# Antibody variants against a bacterial ABM domain-containing protein

Target, a bacterial ABM domain-containing protein: MAIKVIVELKAEPGRRDELAKVLHELLDDLGPVLQQRGSLGSTVYEVVDDPDTLVEIADWESAAARDAVMSDPAAAEAMARVFELLAGPFRATVVQEA

Starting antibody Fv: VH: QVQLQESGPGLVKPSETLSLTCTVSGFSMKDYLLHWVRQAPGKGLEWLGVIDYSGDTTYNTPFTSRLTISVDTSKNQFSLKLSSVTAADTAVYYCARTEKKDAFHWGQGTLVTVSS VL: EIVLTQSPDFQSVTPKEKVTITCRASQSVMGHLHWYQQKPDQSPKLLIKHANELHSGIPSRFSGSGSGTDFTLTINSLEAEDAATYYCQQNLDWPITFGQGTKLEIK

Modelled complex:
Amino acid sequence: MAIKVIVELKAEPGRRDELAKVLHELLDDLGPVLQQRGSLGSTVYEVVDDPDTLVEIADWESAAARDAVMSDPAAAEAMARVFELLAGPFRATVVQEA
Amino acid sequence: QVQLQESGPGLVKPSETLSLTCTVSGFSMKDYLLHWVRQAPGKGLEWLGVIDYSGDTTYNTPFTSRLTISVDTSKNQFSLKLSSVTAADTAVYYCARTEKKDAFHWGQGTLVTVSS
Amino acid sequence: EIVLTQSPDFQSVTPKEKVTITCRASQSVMGHLHWYQQKPDQSPKLLIKHANELHSGIPSRFSGSGSGTDFTLTINSLEAEDAATYYCQQNLDWPITFGQGTKLEIK
């Protein structure tokens, strides 16, 4: 069942633009591989009234596909630059059409 | 030397508000997330919530209507208030910090008993 | 919310034996999984951070492994002082959650 994952990413103060750049580079570099593994694409948004926060909305063919990618050790390695720029844990919400 | 020390009343009556303070030393609060965790006697660890130095909070869902966490950076303190307590709120209460992406550094813990 | 399930809940062990405790996450936590030891009437003590990084001052008989959803804490050559309750904890995603605990006792 297709899902959307809404991820709130809080950057370290003053580093939201740097975080956005790293995310865009990562998504560009990994786009074809992620598509082969069940990603249907994603879009990164700035939170207008919060200068430290980005929101990524990612589309996946299934929760299982996303979990398989996230469990791959290569995913943790690819995300290292992102984790260095974050102020703390994600706030991720997995949703499906009602 | 990093220290977190809980303080507050050890006995609270049912329906009243449980109030605790954590005093910190040996680190700057602005670089860390500040947490409250509790452990009922003989039970596991239960995360209550977190605050950063700017006052932004996240609460565990069961506590959103009863829990308030606050911070006073000028006093090197952060606090917990839990309203409308029952015997089920009897626990050891820990304050703790995390580096923003890292593991907990725990306080000493303080037992709070909710009893008539 | 990410649920962490530990196995076993309880184990009685003989000194010098190898002990393995597992933690399974309901969703990937990638490498954001930490292990704590807690003795009676004490605060939890950090053993392993980020799945496999031994915390400073912790004996080398402790090790951690795993990534994603399946994690293991290993005690090589158990000592009497290792009798305690062990907890895993994740901080990839809010809310922060703990495993239910694994109690080790000495035979």
């Amino acid at each position: 069942m297709a899902i959307k994952v809404i991820v709130e990413l809080k950057a370290e103060p003053g580093r939201r633009d740097e975080l956005a750049k790293v995310l865009h580079e990562l998504l560009d570099d990994l786009g074809p591989v992620l598509q082969q593994r069940g990603s249907l694409g994603s879009t990164v948004y700035e939170v207008v009234d919060d200068p430290d926060t980005l929101v990524e909305i990612a589309d996946w063919e299934s929760a299982a596909a996303r979990d398989a990618v996230m469990s791959d050790p290569a995913a943790a390695e690819a995300m290292a630059r992102v984790f260095e720029l974050l102020a703390g844990p994600f706030r991720a919400t997995v949703v499906q059409e009602a | 030397q990093v220290q977190l020390q809980e303080s507050g009343p050890g006995l609270v009556k049912p329906s009243e508000t449980l109030s605790l303070t954590c005093t910190v030393s040996g680190f700057s609060m602005k670089d860390y997330l500040l947490h409250w965790v509790r452990q009922a006697p003989g039970k596991g660890l239960e995360w209550l919530g977190v605050i950063d130095y700017s006052g932004d909070t996240t609460y565990n869902t069961p506590f959103t209507s009863r829990l308030t966490i606050s911070v006073d950076t000028s006093k090197n303190q952060f606090s917990l208030k839990l309203s409308s307590v029952t015997a089920a709120d009897t626990a050891v209460y820990y304050c703790a910090r995390t580096e923003k992406k890292d593991a907990f550094h725990w306080g000493q813990g303080t037992l709070v008993t909710v009893s008539s | 919310e990410i649920v962490l399930t530990q196995s076993p809940d309880f184990q009685s062990v003989t000194p010098k034996e190898k002990v393995t405790i597992t933690c399974r996450a309901s969703q990937s936590v990638m490498g954001h999984l930490h292990w704590y030891q807690q003795k009676p009437d004490q605060s939890p003590k950090l053993l392993i951070k980020h799945a496999n990084e031994l915390h400073s001052g912790i004996p080398s008989r402790f090790s951690g492994s795993g990534s994603g959803t399946d994690f293991t804490l290993t005690i090589n050559s158990l000592e009497a002082e290792d009798a305690a309750t062990y907890y895993c904890q994740q901080n990839l995603d809010w809310p922060i959650t703990f495993g239910q605990g694994t109690k080790l006792e000495i035979k």

The site spanned a helical stretch of the target from R66 to E84, the loop and strand running on through F90 to A92, and a neighboring patch at K10 to P13. In the starting design, light-chain M30 lay against the target's M70, A75, A76, M79 and F83, while CDR-L3 made main-chain hydrogen bonds with F90. Heavy-chain D52 and D56 formed salt bridges with the target's K10.

All structures and binding outcomes here were computed, not measured. Numbering is sequential along each chain, and residues without a chain name are the target's. Each trial was made from, and compared with, the best design so far, called the parent.

## The CDR loops along A87 to A92

Trial 1 combined heavy-chain K100->L with light-chain D93->R. The lysine had grazed A87, G88 and P89, and the aspartate had hydrogen-bonded to the backbone of A92. The double mutant was predicted to bind less avidly than the parent and was dropped. It could not be placed reliably on the target, so no contacts explained the loss.

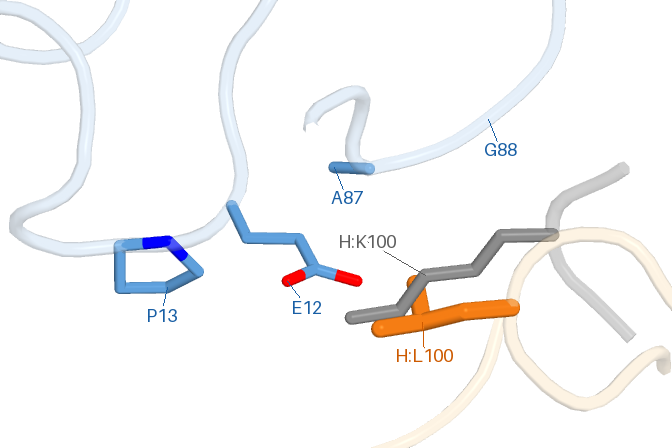
Heavy-chain K100->L beside E12, P13, A87 and G88, with the old side chain gray, the new one orange and target residues blue. Here and below, any dashes link polar atoms that lie close in one sampled model; only those that persist from model to model count as bonds in the text.

Trial 2 paired heavy-chain D56->W with light-chain W94->L. The aspartate had formed a salt bridge with K10, while the tryptophan had rested on P89 and R91 and paired its backbone with F90. Modeling suggested a large loss of affinity, and the parent stayed. Again the pose was uncertain. Removing a charge pair and shrinking an aromatic surface could each have been costly.

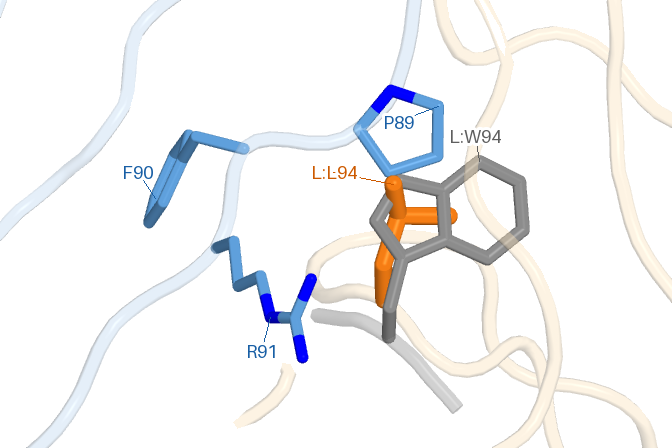
Light-chain W94->L near target P89, F90 and R91.

Trial 3 made heavy-chain K101->Q, replacing a lysine that had leaned on F83. With this one mutation, predicted affinity rose sharply, and the variant became the parent. The glutamine sat against G88 and hydrogen-bonded to its backbone. A neutral amide probably suited this spot, between a phenyl ring and exposed main chain, better than a charge with no partner.

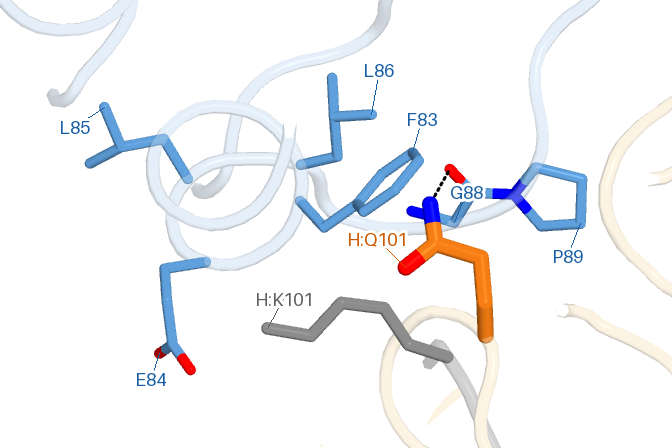
Heavy-chain K101->Q near target F83 to L86, G88 and P89.

Trial 4 joined heavy-chain E99->Y to light-chain D93->I. The glutamate had made no lasting contact, and the aspartate had bonded to the A92 backbone. The mutant was expected to bind more avidly than the parent, and both mutations were carried forward. The tyrosine only brushed E12, while the isoleucine settled against F90. Removing an acid near E12 or adding nonpolar contact may have helped, but the two were not separated.

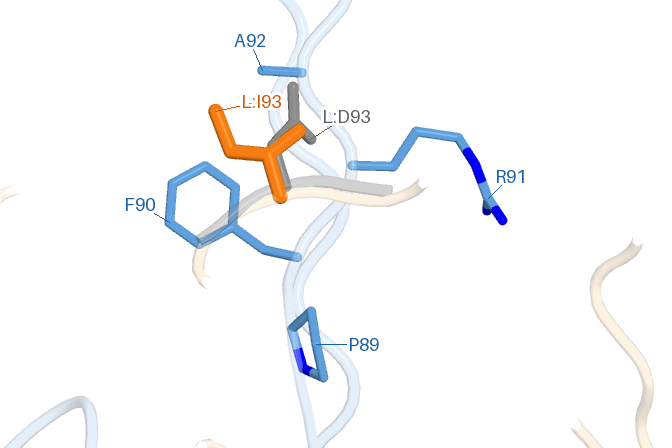
Light-chain D93->I alongside target P89 to A92.

## The heavy chain near E12 and A87

Trial 5 tested heavy-chain K100->L alone. In this parent the lysine lay along E12, formed a salt bridge with it and hydrogen-bonded to the E84 backbone, although it was close to the like charge of R15. In the model, the binder lost a great deal of affinity, so the lysine stayed. Leucine touched E12 and A87 but could make neither polar bond. Those bonds apparently outweighed any repulsion from R15.

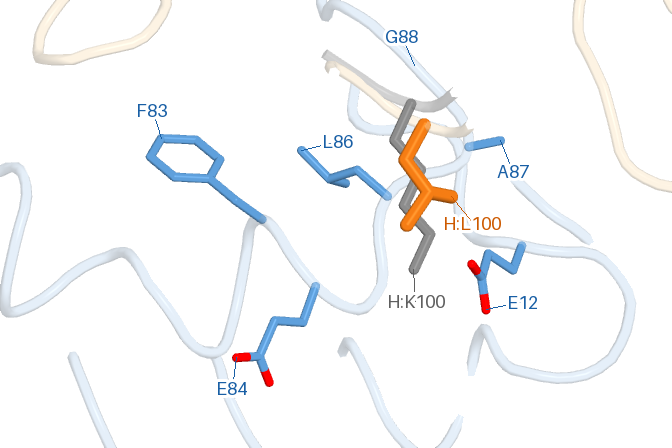
Heavy-chain K100->L among target E12, F83, E84 and L86 to G88.

Trial 6 introduced heavy-chain L33->R, where the leucine had skimmed A87, G88 and P89. Computed affinity fell with this mutation, and it was set aside. The arginine did hydrogen-bond to the A87 backbone, but one bond may not have repaid the cost of confining a long, charged side chain.

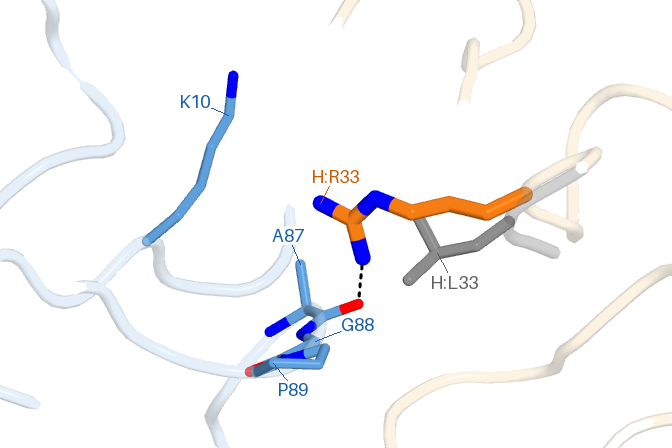
Heavy-chain L33->R near target K10, A87, G88 and P89.

## Around F83 and the M70 helix

Trial 7 made light-chain L92->V. The leucine had nestled against F83 and F90, its backbone bonded to that of F90. The mutant was predicted to bind about as well as the parent, which was retained. Valine kept those contacts, suggesting that a smaller hydrophobe sufficed. Elsewhere, gains and losses may have balanced: for example, light-chain M30 traded A75 for F90, and heavy-chain Q101 shifted its packing from G88 to F83.

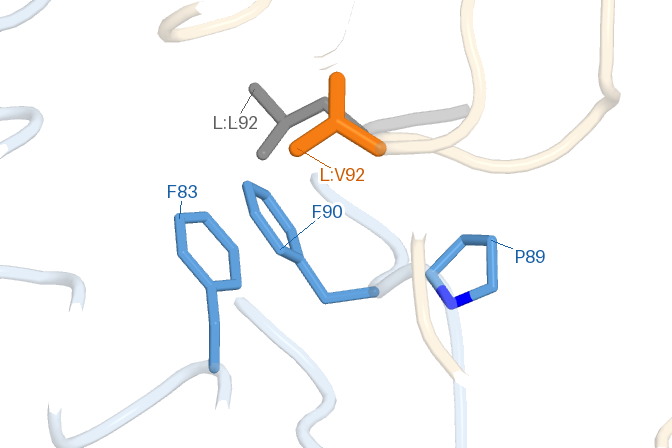
Light-chain L92->V beside target F83, P89 and F90.

Trial 8 made light-chain S28->L. The serine had touched M70 and S71 and hydrogen-bonded to the M70 backbone. Modeling indicated a loss of affinity, and the serine was kept. Leucine reached the same two residues without the hydrogen bond, so the small hydroxyl was probably worth more than extra nonpolar surface.

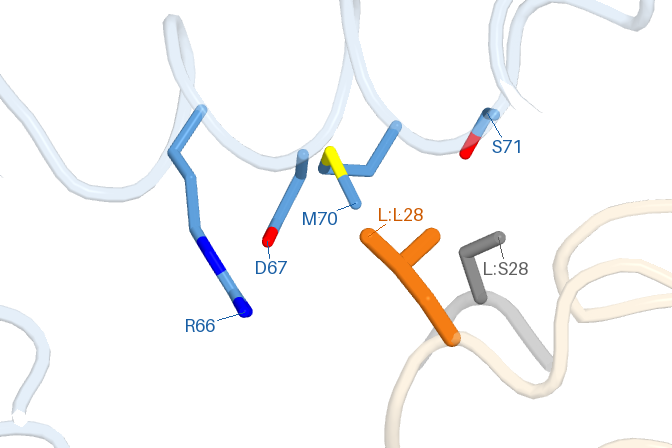
Light-chain S28->L beside target R66, D67, M70 and S71.

Trial 9 combined light-chain S28->L with heavy-chain Q101->V, replacing the side chains bonded to the backbones of M70 and G88, respectively. Predicted affinity fell steeply, and neither mutation was kept. The leucine met D67, M70 and S71, the valine met F83, G88 and P89, and light-chain M30 slipped off A75 and A76. Since the drop exceeded that with the leucine alone, valine seemed to add a penalty in this setting, perhaps because both polar anchors went at once.

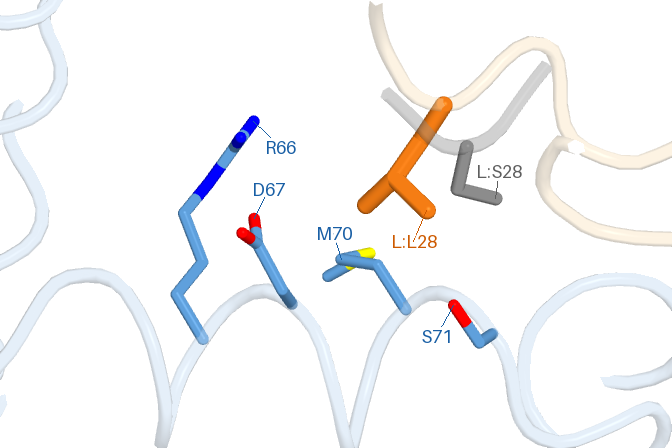
Light-chain S28->L in the double mutant, with target R66, D67, M70 and S71.

## The G88 to R91 segment

Trial 10 paired heavy-chain T58->D with light-chain W94->I. The threonine had hydrogen-bonded to R91, and the tryptophan had covered P89 and bonded to its backbone. The mutant was expected to bind less avidly than the parent and was dropped. The aspartate gained a salt bridge with R91. The isoleucine still touched P89 and kept the main-chain pairing with F90, but lost the bond to P89. The new charge pair may not have compensated for the missing indole.

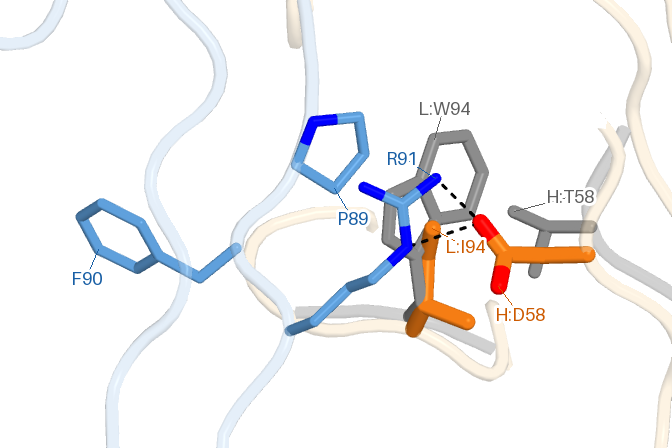
Light-chain W94->I and heavy-chain T58->D around target P89, F90 and R91.

Trial 11 made light-chain L92->Y and W94->V, changing the leucine on F83 and F90 and the tryptophan on P89. Modeling suggested that the binder lost affinity, so the parent stood. The tyrosine kept the leucine's contacts, and the valine touched P89 and R91 without bonding to P89. Heavy-chain Q101 also lost its bond to G88, and light-chain I93 left F90. Loss of the indole was again a plausible cause, though it was never tested alone.

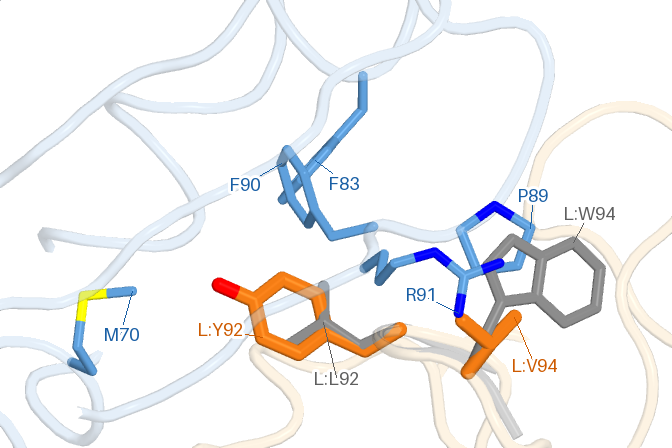
Light-chain L92->Y and W94->V with target M70, F83 and P89 to R91.

Trial 12 combined heavy-chain Q101->I with light-chain I93->Q. The old glutamine had bonded to G88, and the old isoleucine had rested on F90. Computed affinity held roughly steady, and the parent was unchanged. Heavy-chain I101 contacted F83, G88 and P89, while light-chain Q93 stayed against F90. Broader packing may have replaced the hydrogen bond, or the two mutations may have offset each other.

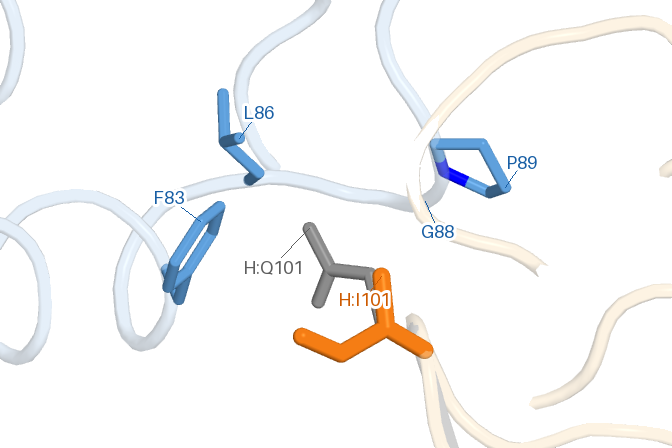
Heavy-chain Q101->I near target F83, L86, G88 and P89.

## The K10 patch and F90

Trial 13 joined heavy-chain G55->E to light-chain I93->Q. The glycine had made no stable contact, and the isoleucine had lain against F90. The mutant was predicted to bind more avidly and became the parent. The glutamine kept the F90 contact and the glutamate found no steady partner, but heavy-chain Y53 now engaged K10 and P13 and hydrogen-bonded to the A11 backbone. The benefit may have come indirectly, through a resettled CDR-H2, though neither mutation could be credited alone.

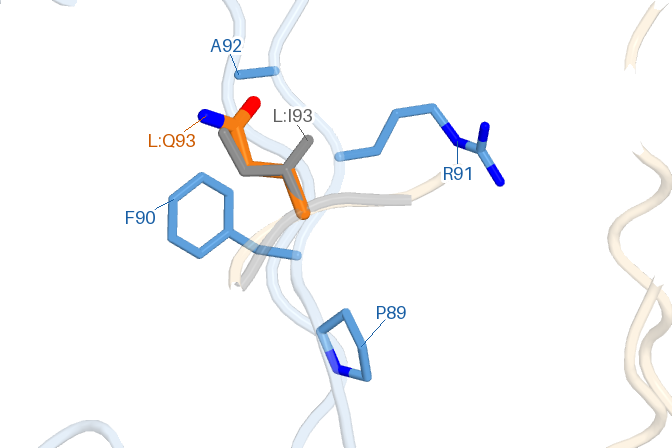
Light-chain I93->Q alongside target P89 to A92.

Trial 14 paired heavy-chain L33->K with light-chain Q93->L. The old leucine had lightly met A87 to P89, and the glutamine had contacted F90. Modeling pointed to a large loss of affinity, and both mutations were discarded. The lysine only grazed A87 and G88, while the new leucine reached F90 and R91. Heavy-chain D52 lost its salt bridge with K10, and heavy-chain Y53 let go of K10 and A11. As with arginine earlier, a positive charge at heavy-chain position 33 may have been unwelcome so near K10, although the light-chain mutation could have contributed.

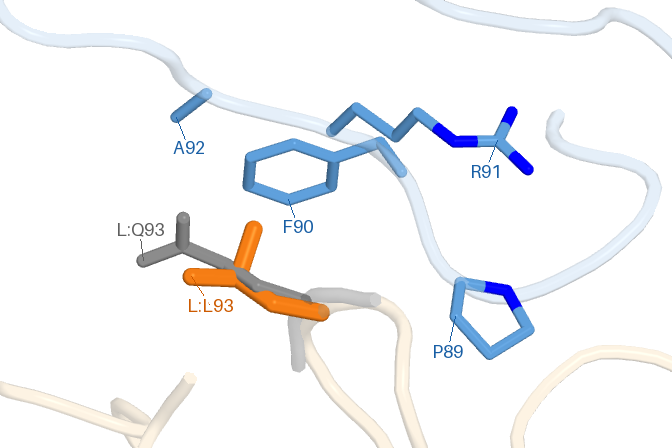
Light-chain Q93->L alongside target P89 to A92.

Trial 15 combined heavy-chain Y99->H with light-chain L92->F. The tyrosine had brushed E12, and the leucine had sat on F83 and F90. Predicted affinity stayed about level, and the parent was kept. The histidine was similarly peripheral, while the phenylalanine preserved the leucine's contacts and added M70. Heavy-chain Q101 lost contact with F83, which may have offset that addition.

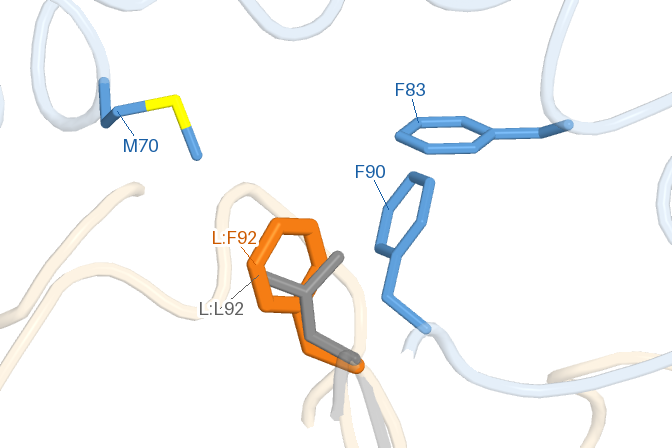
Light-chain L92->F among target M70, F83 and F90.

## The whole interface

The best design came from trial 13 and was predicted to bind far better than the start. It carried heavy-chain G55->E, E99->Y and K101->Q, together with light-chain D93->Q.

Its sequence: VH: QVQLQESGPGLVKPSETLSLTCTVSGFSMKDYLLHWVRQAPGKGLEWLGVIDYSEDTTYNTPFTSRLTISVDTSKNQFSLKLSSVTAADTAVYYCARTYKQDAFHWGQGTLVTVSS VL: EIVLTQSPDFQSVTPKEKVTITCRASQSVMGHLHWYQQKPDQSPKLLIKHANELHSGIPSRFSGSGSGTDFTLTINSLEAEDAATYYCQQNLQWPITFGQGTKLEIK

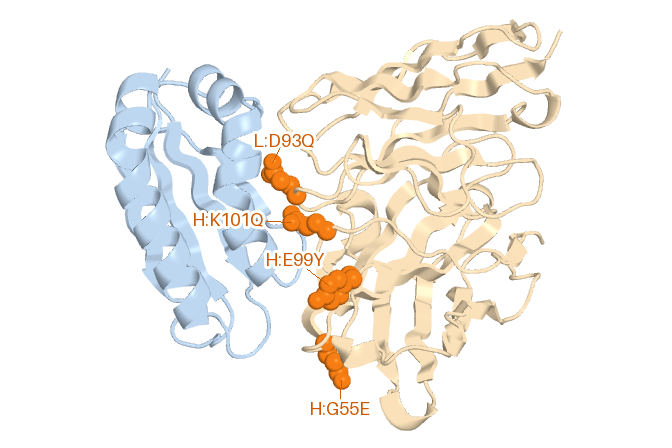
The final complex, with the target pale blue, the binder pale orange and side chains that differ from the start as orange spheres.

The predictions favored a nonpolar center flanked by polar anchors. In the center, light-chain M30 covered the helical patch, and light-chain position 92 suited a hydrophobe against F83 and F90, with latitude in size. Light-chain position 93 was neutral in the better designs. Tryptophan seemed preferable at light-chain position 94, over P89, although every replacement came with a second mutation.

Around that center, they favored a small hydrogen-bonding residue at light-chain position 28, lysine at heavy-chain position 100 for E12 and the E84 backbone, and uncharged glutamine over lysine at heavy-chain position 101. K10 was best served by heavy-chain D52 and D56, with heavy-chain Y53 alongside. The predictions argued against a positive charge at heavy-chain position 33, and against trading the polar bonds of light-chain S28 or heavy-chain K100 for nonpolar bulk.